# A minibinder against AmmeMemoRadiSam system protein A, substitution by substitution

The starting design is a 64-residue minibinder with five strands and one helix, set against AmmeMemoRadiSam system protein A from a Myxococcales bacterium. All structures and binding effects here are model predictions, not experimental findings.

Target sequence: MTRAAATPDEQVLLDVARQAIAARLEGRAFAPPQLPARFGDTPRAVFVTLREPSGELRGCIGRLEPSRPSLAHEIADSAVSAALEDPRFPPVSRQELDDLIVEISVLEPPEPARGLHDLDPKRYGVVVRSGHLRGVLLPDIQGVDTAEQQVNIARMKARVPPAAAYELERFRVRKVPGGA

Starting binder: MKVKYGEVDIEVYYDEEGNAILTLKDEEVTLTFKRKKGKRRPSPEIVLRDFLEDDEEDFELVKQ

Computed backbone of the complex, before any changes:
Amino acid sequence: MTRAAATPDEQVLLDVARQAIAARLEGRAFAPPQLPARFGDTPRAVFVTLREPSGELRGCIGRLEPSRPSLAHEIADSAVSAALEDPRFPPVSRQELDDLIVEISVLEPPEPARGLHDLDPKRYGVVVRSGHLRGVLLPDIQGVDTAEQQVNIARMKARVPPAAAYELERFRVRKVPGGA
Amino acid sequence: MKVKYGEVDIEVYYDEEGNAILTLKDEEVTLTFKRKKGKRRPSPEIVLRDFLEDDEEDFELVKQ
């Protein structure tokens, strides 16, 4: 599904990603900026996706848990990794960057889910937790059509056995469209 | 590549088109995922890491 355009606030996120890549390619330091207040201060995991003008994948790197103290830092790190460190593709060149489409997925903080009825694999990602074991699955994974499938995948990623007790959380993903 | 991941048996291999195939199996459930190839072929270890920790958006659940 393609959206028409990012909002002005969302464009700030896209600019962070693009500027971080450009700075790295030009050998400059980059200090991620303060973001519009509507995004808040909570650290969040992101995926940064780079596409060619045709729409074909050029790189995509992210994390399922936040690893940086702010959303802006997370975006900057993931953007550079998508451009330079995706093992499926050669590094992006400086001239190539100007033609690429940048997209961002922001994983919002999880909230408790009381059972499978609170889940919807198309709308929400899931976190399965049992003691120290934790597994995450994003929403809208092709072929994952039921909450039970979604939980089974996250459980296996967490190394939680089928018979063990576990807790569930759900989370939304904000998609920031790039291009057009 | 075949590895044990807790009680889950994981296998990663490539199909004839170069797509990565990742299978997860425990006592009760078997799941198979496919990730379309890029311009290069990552090692199976990287494919697994991407699925588990970093970059699962491009994976599709294909068979049970």

The binder's sheet lies against a target helix, with binder Val8, Leu24, Val29, Leu31 and Phe33 covering target Ile153 and Met156. Binder Lys39, Arg40 and Pro42 meet the target loop from Pro87 to Pro90. The binder's helix brings Glu56 up to target Leu138 and Lys157, and its last strand runs alongside target Gln142 to Val144.

Each mutant is built on, and compared with, the best design so far, called the parent sequence.

## Val29→Asn/Glu60→Ala/Leu61→Val

After these substitutions, the binder is predicted to hold the target far more loosely than the parent sequence does. Binder Asn29 adds a hydrogen bond to target Asn152, and Ala60 still touches target Gln142, but the shorter Val61 no longer reaches target Val144. Elsewhere, new salt bridges appear while binder Arg40 loses its backbone hydrogen bond to target Arg88. The added polar contacts apparently fail to cover the losses, though no single substitution can be blamed.

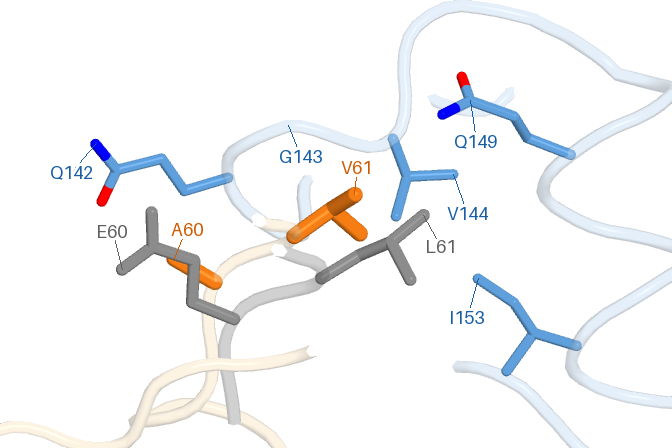
Binder Leu61→Val and Glu60→Ala near target Gln142, Gly143 and Val144, with old side chains gray, new ones orange and target residues blue. Here and below, any dashes link polar atoms that lie close in one sampled model; the text goes by what most predictions agree on, which may be fewer bonds.

## Arg40→Gln

Relative to the parent sequence, Arg40→Gln leaves the predicted interaction about as strong, and it is not kept. In the binder's loop, Gln40 preserves the backbone hydrogen bond to target Arg88 and the contacts with target Phe89 and Pro90, adding a hydrogen bond to the backbone of target Pro87. This suggests that the position does not need a positive charge.

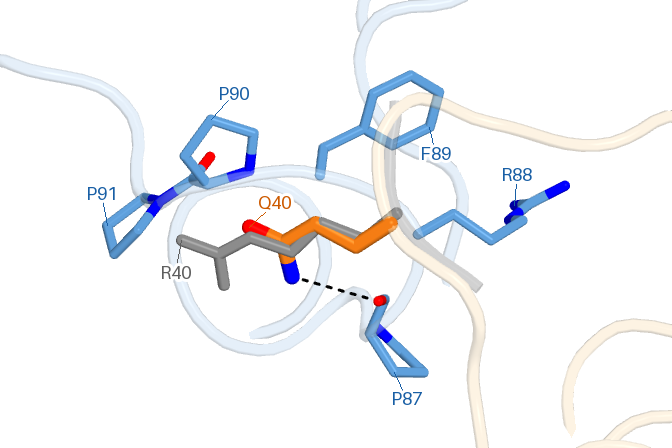
Binder Arg40→Gln beside target Pro87, Arg88, Phe89 and Pro90.

## Leu31→Phe

Given Leu31→Phe, the binder is expected to bind the target better. On the binder's fourth strand, leucine touches target Ile153 and Met156. Phenylalanine keeps both and extends to target Gln149 and Asn152. The broader ring probably buries more of the helix face, outweighing a lost contact between binder Asp26 and target Pro162. This mutant becomes the parent sequence.

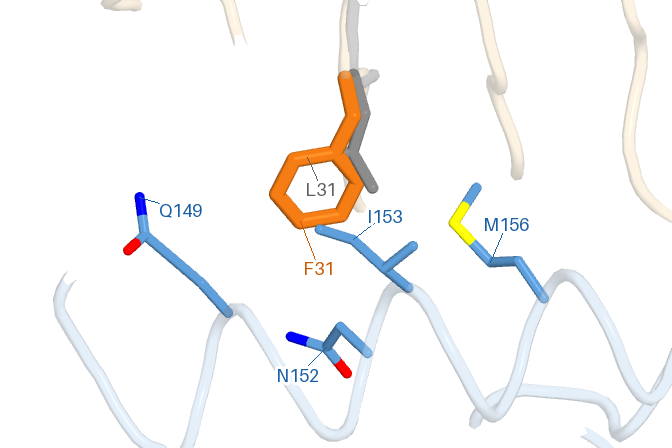
Binder Leu31→Phe against target Gln149, Asn152, Ile153 and Met156.

## Glu7→Val/Arg40→Glu/Pro42→Glu

The predicted verdict on this mutant is a severely impaired binder. The model cannot place it reliably, so its contacts are unknown. In the parent sequence, binder Glu7 touches target Pro161, while binder Arg40 and Pro42 rest on the loop around target Arg88. Glutamates might seem suited to an arginine's neighborhood, but replacing proline also removes a backbone restraint that may shape the binder's loop.

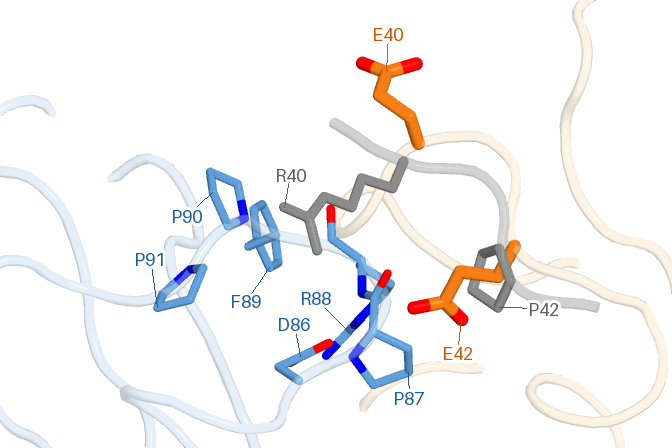
Binder Arg40→Glu and Pro42→Glu, overlaid on the parent's pose, near target Pro87 to Pro90.

## Glu56→Gln

The model suggests that Glu56→Gln greatly hinders recognition of the target. From the binder's helix, Glu56 forms a salt bridge with target Lys157, hydrogen-bonds to the backbone of target Leu138, and touches target Leu64 and Leu137. Gln56 only rests against target Leu138 and Ile141. The two side chains are nearly the same size, so the charged carboxylate is probably what anchors this spot.

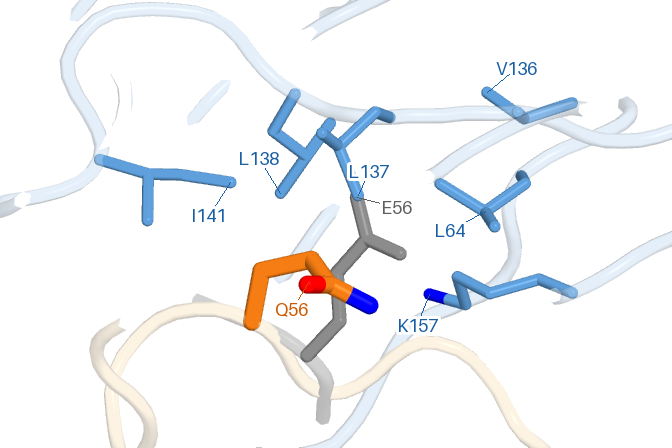
Binder Glu56→Gln among target Leu64, Leu137, Leu138, Ile141 and Lys157.

## Lys39→Tyr/Asp54→Leu/Glu57→Arg

Were the binder to take on these substitutions, the predicted result would be a large loss of binding. No dependable complex emerges. In the parent sequence, binder Lys39 lies along target Arg88 to Pro90, Asp54 forms a salt bridge with target Arg63, and Glu57 touches target Leu138. Leucine cannot make that bridge, and removing two acids from the binder's helix may suit this arginine- and lysine-bearing surface poorly.

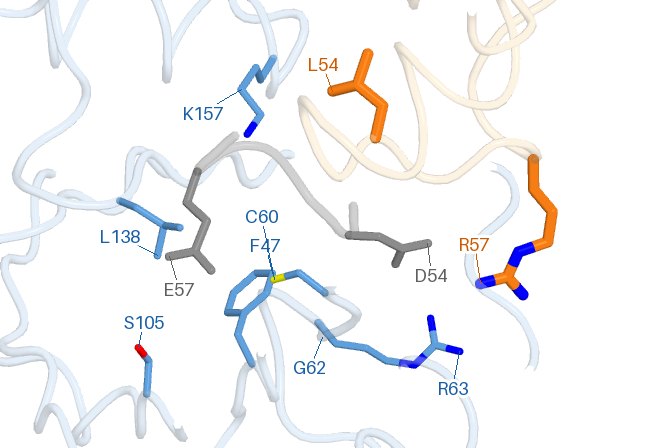
Binder Glu57→Arg and Asp54→Leu, overlaid on the parent's pose, near target Phe47, Arg63 and Leu138.

## Tyr5→Gln

After Tyr5→Gln, the modelled binder grips the target less tightly than the parent sequence does. On the binder's first strand, Tyr5 lies against target Lys157 and Arg159 and hydrogen-bonds to the Lys157 backbone. Gln5 retains only the Arg159 contact, and binder Glu7 lets go of target Pro161. An aromatic ring likely offers those long target side chains a better surface than a flexible amide does.

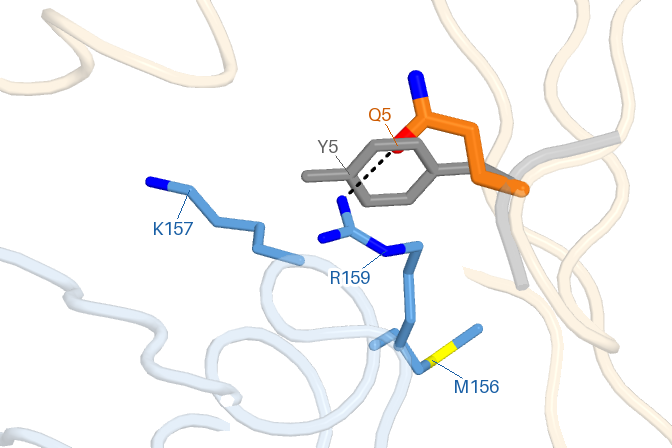
Binder Tyr5→Gln beside target Met156, Lys157 and Arg159.

## Lys25→Ile/Arg40→Asp/Asp55→Ile

Compared with the parent sequence, this combination makes the computed interaction far weaker, with no trustworthy placement. Beforehand, binder Lys25 only grazes target Met156, and binder Asp55 touches target Ile61 while sitting near the like-charged target Asp86. Relieving that repulsion sounds helpful, but any benefit is hidden. The short, acidic Asp40 may cover target Phe89 and Pro90 poorly, although its effect is not isolated.

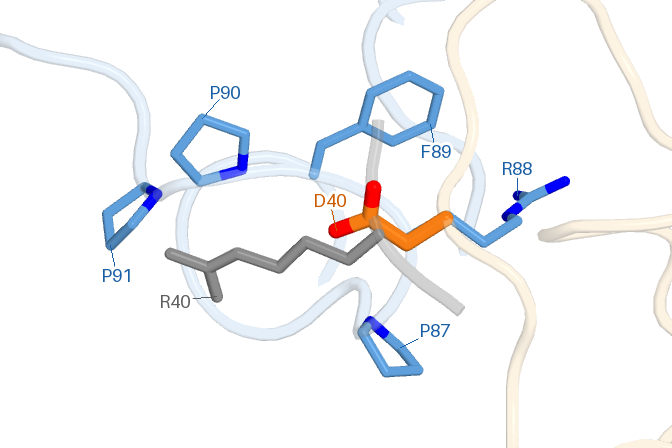
Binder Arg40→Asp, overlaid on the parent's pose, beside target Arg88, Phe89 and Pro90.

## Leu24→Met/Lys25→Arg/Lys39→Met

With these substitutions, the binder is predicted to bind much worse. Its position on the target becomes uncertain. In the parent sequence, binder Leu24 presses against target Met156, Lys25 skims it, and Lys39 makes a backbone hydrogen bond to target Arg88. Methionine could in principle keep that bond, and the other changes are conservative, so the contacts do not explain so large a drop.

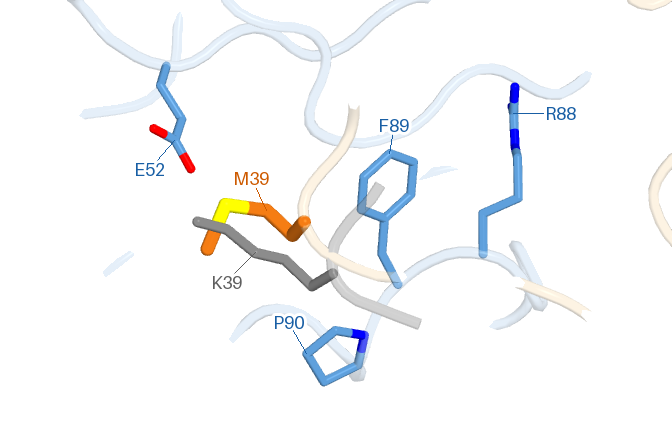
Binder Lys39→Met near target Arg88, Phe89 and Pro90.

## Glu28→Ile

For Glu28→Ile, the model's verdict is a badly impaired binder. No reliable arrangement is found. Binder Glu28 sits in a loop and touches only target Pro162, which does little to explain the result. Perhaps a branched, hydrophobic residue suits this turn poorly, or the negative charge helps near target Arg155.

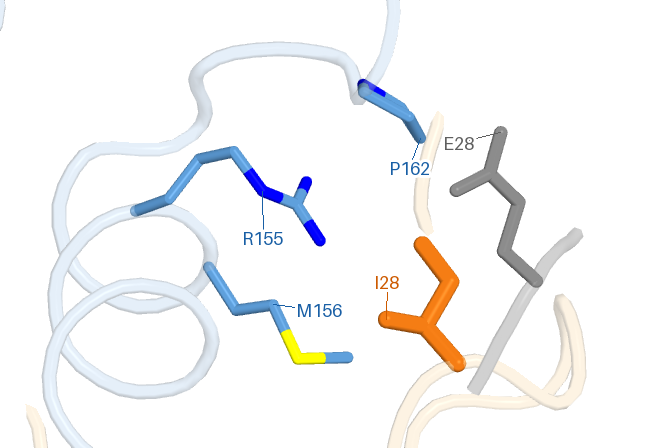
Binder Glu28→Ile, overlaid on the parent's pose, near target Arg155, Met156 and Pro162.

## Glu7→Leu/Glu56→Gln/Leu61→Val

The modelling indicates that this combination sharply hinders recognition of the target. It yields no credible complex. The substitutions alter binder residues that touch target Pro161, Lys157 and Val144, respectively. Since Glu56→Gln alone is already very costly in the predictions, losing its salt bridge could be explanation enough, and little can be inferred about the other two.

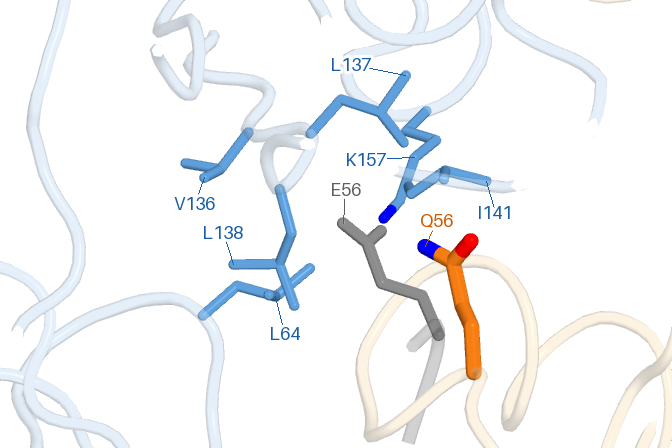
Binder Glu56→Gln near target Leu137, Leu138 and Lys157.

## Tyr5→Trp

Were the binder to adopt Tyr5→Trp, the expected result would be improved binding. Like tyrosine, binder Trp5 lies against target Lys157 and Arg159 and hydrogen-bonds to the Lys157 backbone. Elsewhere, binder Asp54 gains a backbone hydrogen bond to target Arg63, and binder Asp55 meets target Phe47. Taken with the glutamine mutant, this suggests a preference for a broad ring that can also donate a hydrogen bond. Trp5 joins Phe31 in the parent sequence.

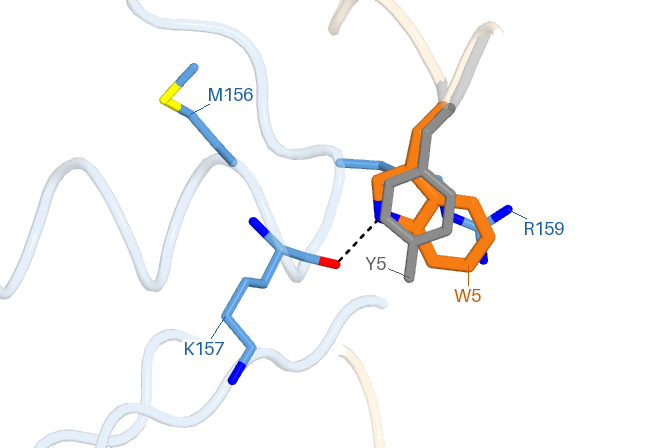
Binder Tyr5→Trp beside target Met156, Lys157 and Arg159.

## Phe31→Tyr/Lys39→Glu/Leu61→Ile

After these substitutions, the predicted hold on the target is far looser than that of the parent sequence. Binder Tyr31 keeps the ring's contacts and adds a hydrogen bond to target Asn152, while Ile61 preserves those of leucine. Binder Glu39, however, makes no lasting contact, and binder Arg35 and Arg40 also part from target Arg88. The loop's release is the likeliest cause, though Lys39→Glu is not tested alone.

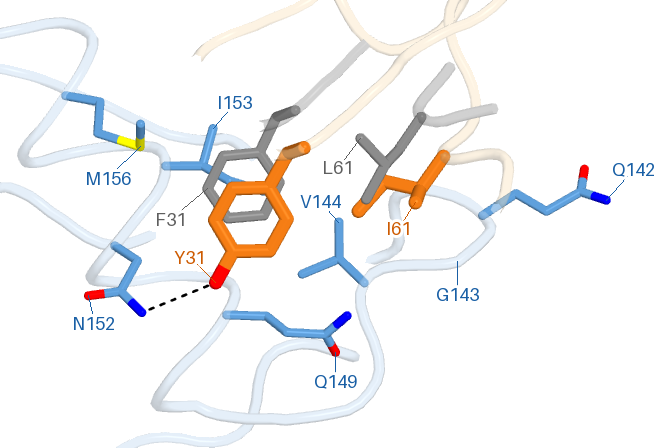
Binder Phe31→Tyr and Leu61→Ile near target Gln142 to Val144, Asn152, Ile153 and Met156.

## Lys36→Asp

Relative to the parent sequence, Lys36→Asp makes the predicted interaction much weaker, and the binding geometry is unresolved. Binder Lys36 has no persistent target contact, so direct contacts cannot account for this. The charge reversal may disturb the binder loop that carries residues 39 and 40 to target Arg88.

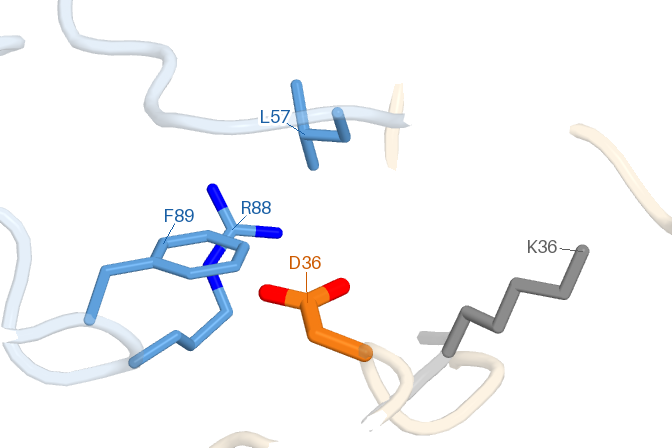
Binder Lys36→Asp, overlaid on the parent's pose, with target Leu57, Arg88 and Phe89.

## Leu24→Met/Glu56→Arg/Leu61→Met

If given these substitutions, the binder is expected to bind worse. Binder Met24 and Met61 keep the leucines' contacts. Binder Arg56 merely brushes target Phe47 and Leu138, giving up the Lys157 salt bridge and the Leu138 hydrogen bond. That fits a preference for glutamate here, although the contacts do not show why the drop is smaller than with Glu56→Gln alone.

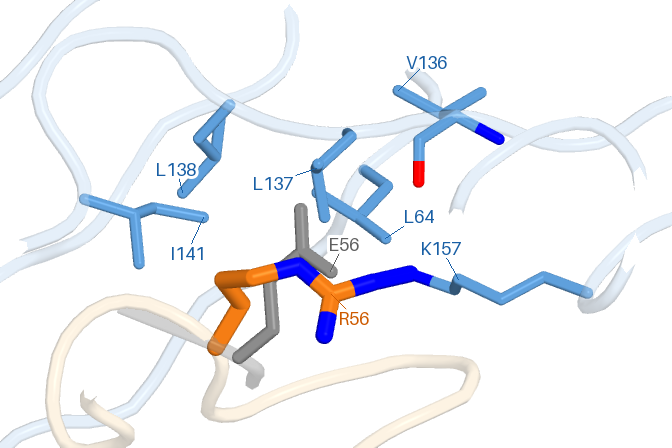
Binder Glu56→Arg among target Leu137, Leu138, Ile141 and Lys157.

## Arg40→Tyr/Asp55→Gly/Glu57→Pro

The predicted verdict on this mutant is an improved binder. Binder Tyr40 keeps the backbone hydrogen bond to target Arg88 and lays an aromatic side chain against target Phe89 and Pro90. Binder Gly55 has little contact with target Phe47, but removes a negative charge near target Asp86. Binder Pro57 still touches target Phe47 and Leu138, without glutamate's salt bridge to target Lys175.

A few neighboring contacts go, and binder Gln64 gains a hydrogen bond to target Gln149. Reduced repulsion and better nonpolar contact may both contribute, but the credit cannot be divided. All three substitutions are kept.

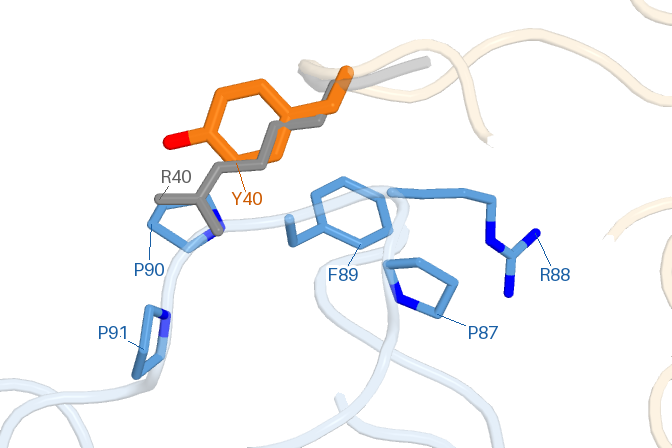
Binder Arg40→Tyr against target Pro87, Arg88, Phe89 and Pro90.

## What this target wants from a binder

The best design carries Tyr5→Trp/Leu31→Phe/Arg40→Tyr/Asp55→Gly/Glu57→Pro. It is predicted to bind far better than the starting design, with a confidently modelled interface.

Final binder: MKVKWGEVDIEVYYDEEGNAILTLKDEEVTFTFKRKKGKYRPSPEIVLRDFLEDGEPDFELVKQ

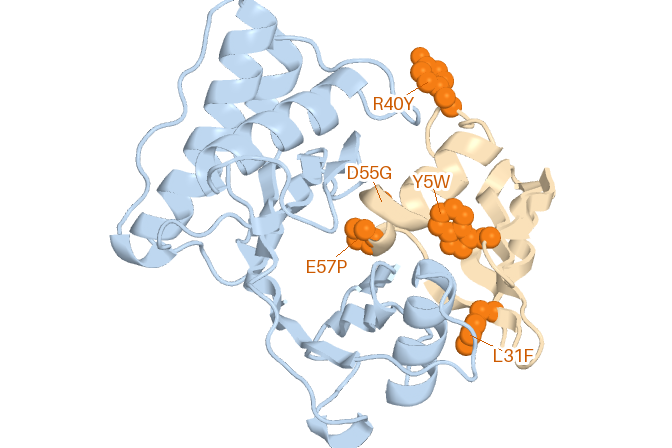
The final complex, with the target pale blue, the binder pale orange and side chains that differ from the start as orange spheres.

The predictions favor a hydrophobic sheet over target Ile153 and Met156, with phenylalanine at binder position 31 and tryptophan at position 5 beside target Lys157 and Arg159. They also favor glutamate at binder position 56, paired with target Lys157 and the Leu138 backbone.

Binder residues 39 and 40 are best kept backbone-bonded to target Arg88, as binder Leu61 is to target Gln142. Position 40 tolerates glutamine, while Tyr40, Gly55 and Pro57 are supported only as a set.

On their own, the binder substitutions the predictions disfavor are Tyr5→Gln, Glu28→Ile, Lys36→Asp and Glu56→Gln. Every mutant that replaces binder Lys39 or Leu61, or puts an acid at position 40 or 42, also fares worse, but always alongside other changes, so those warnings are less certain.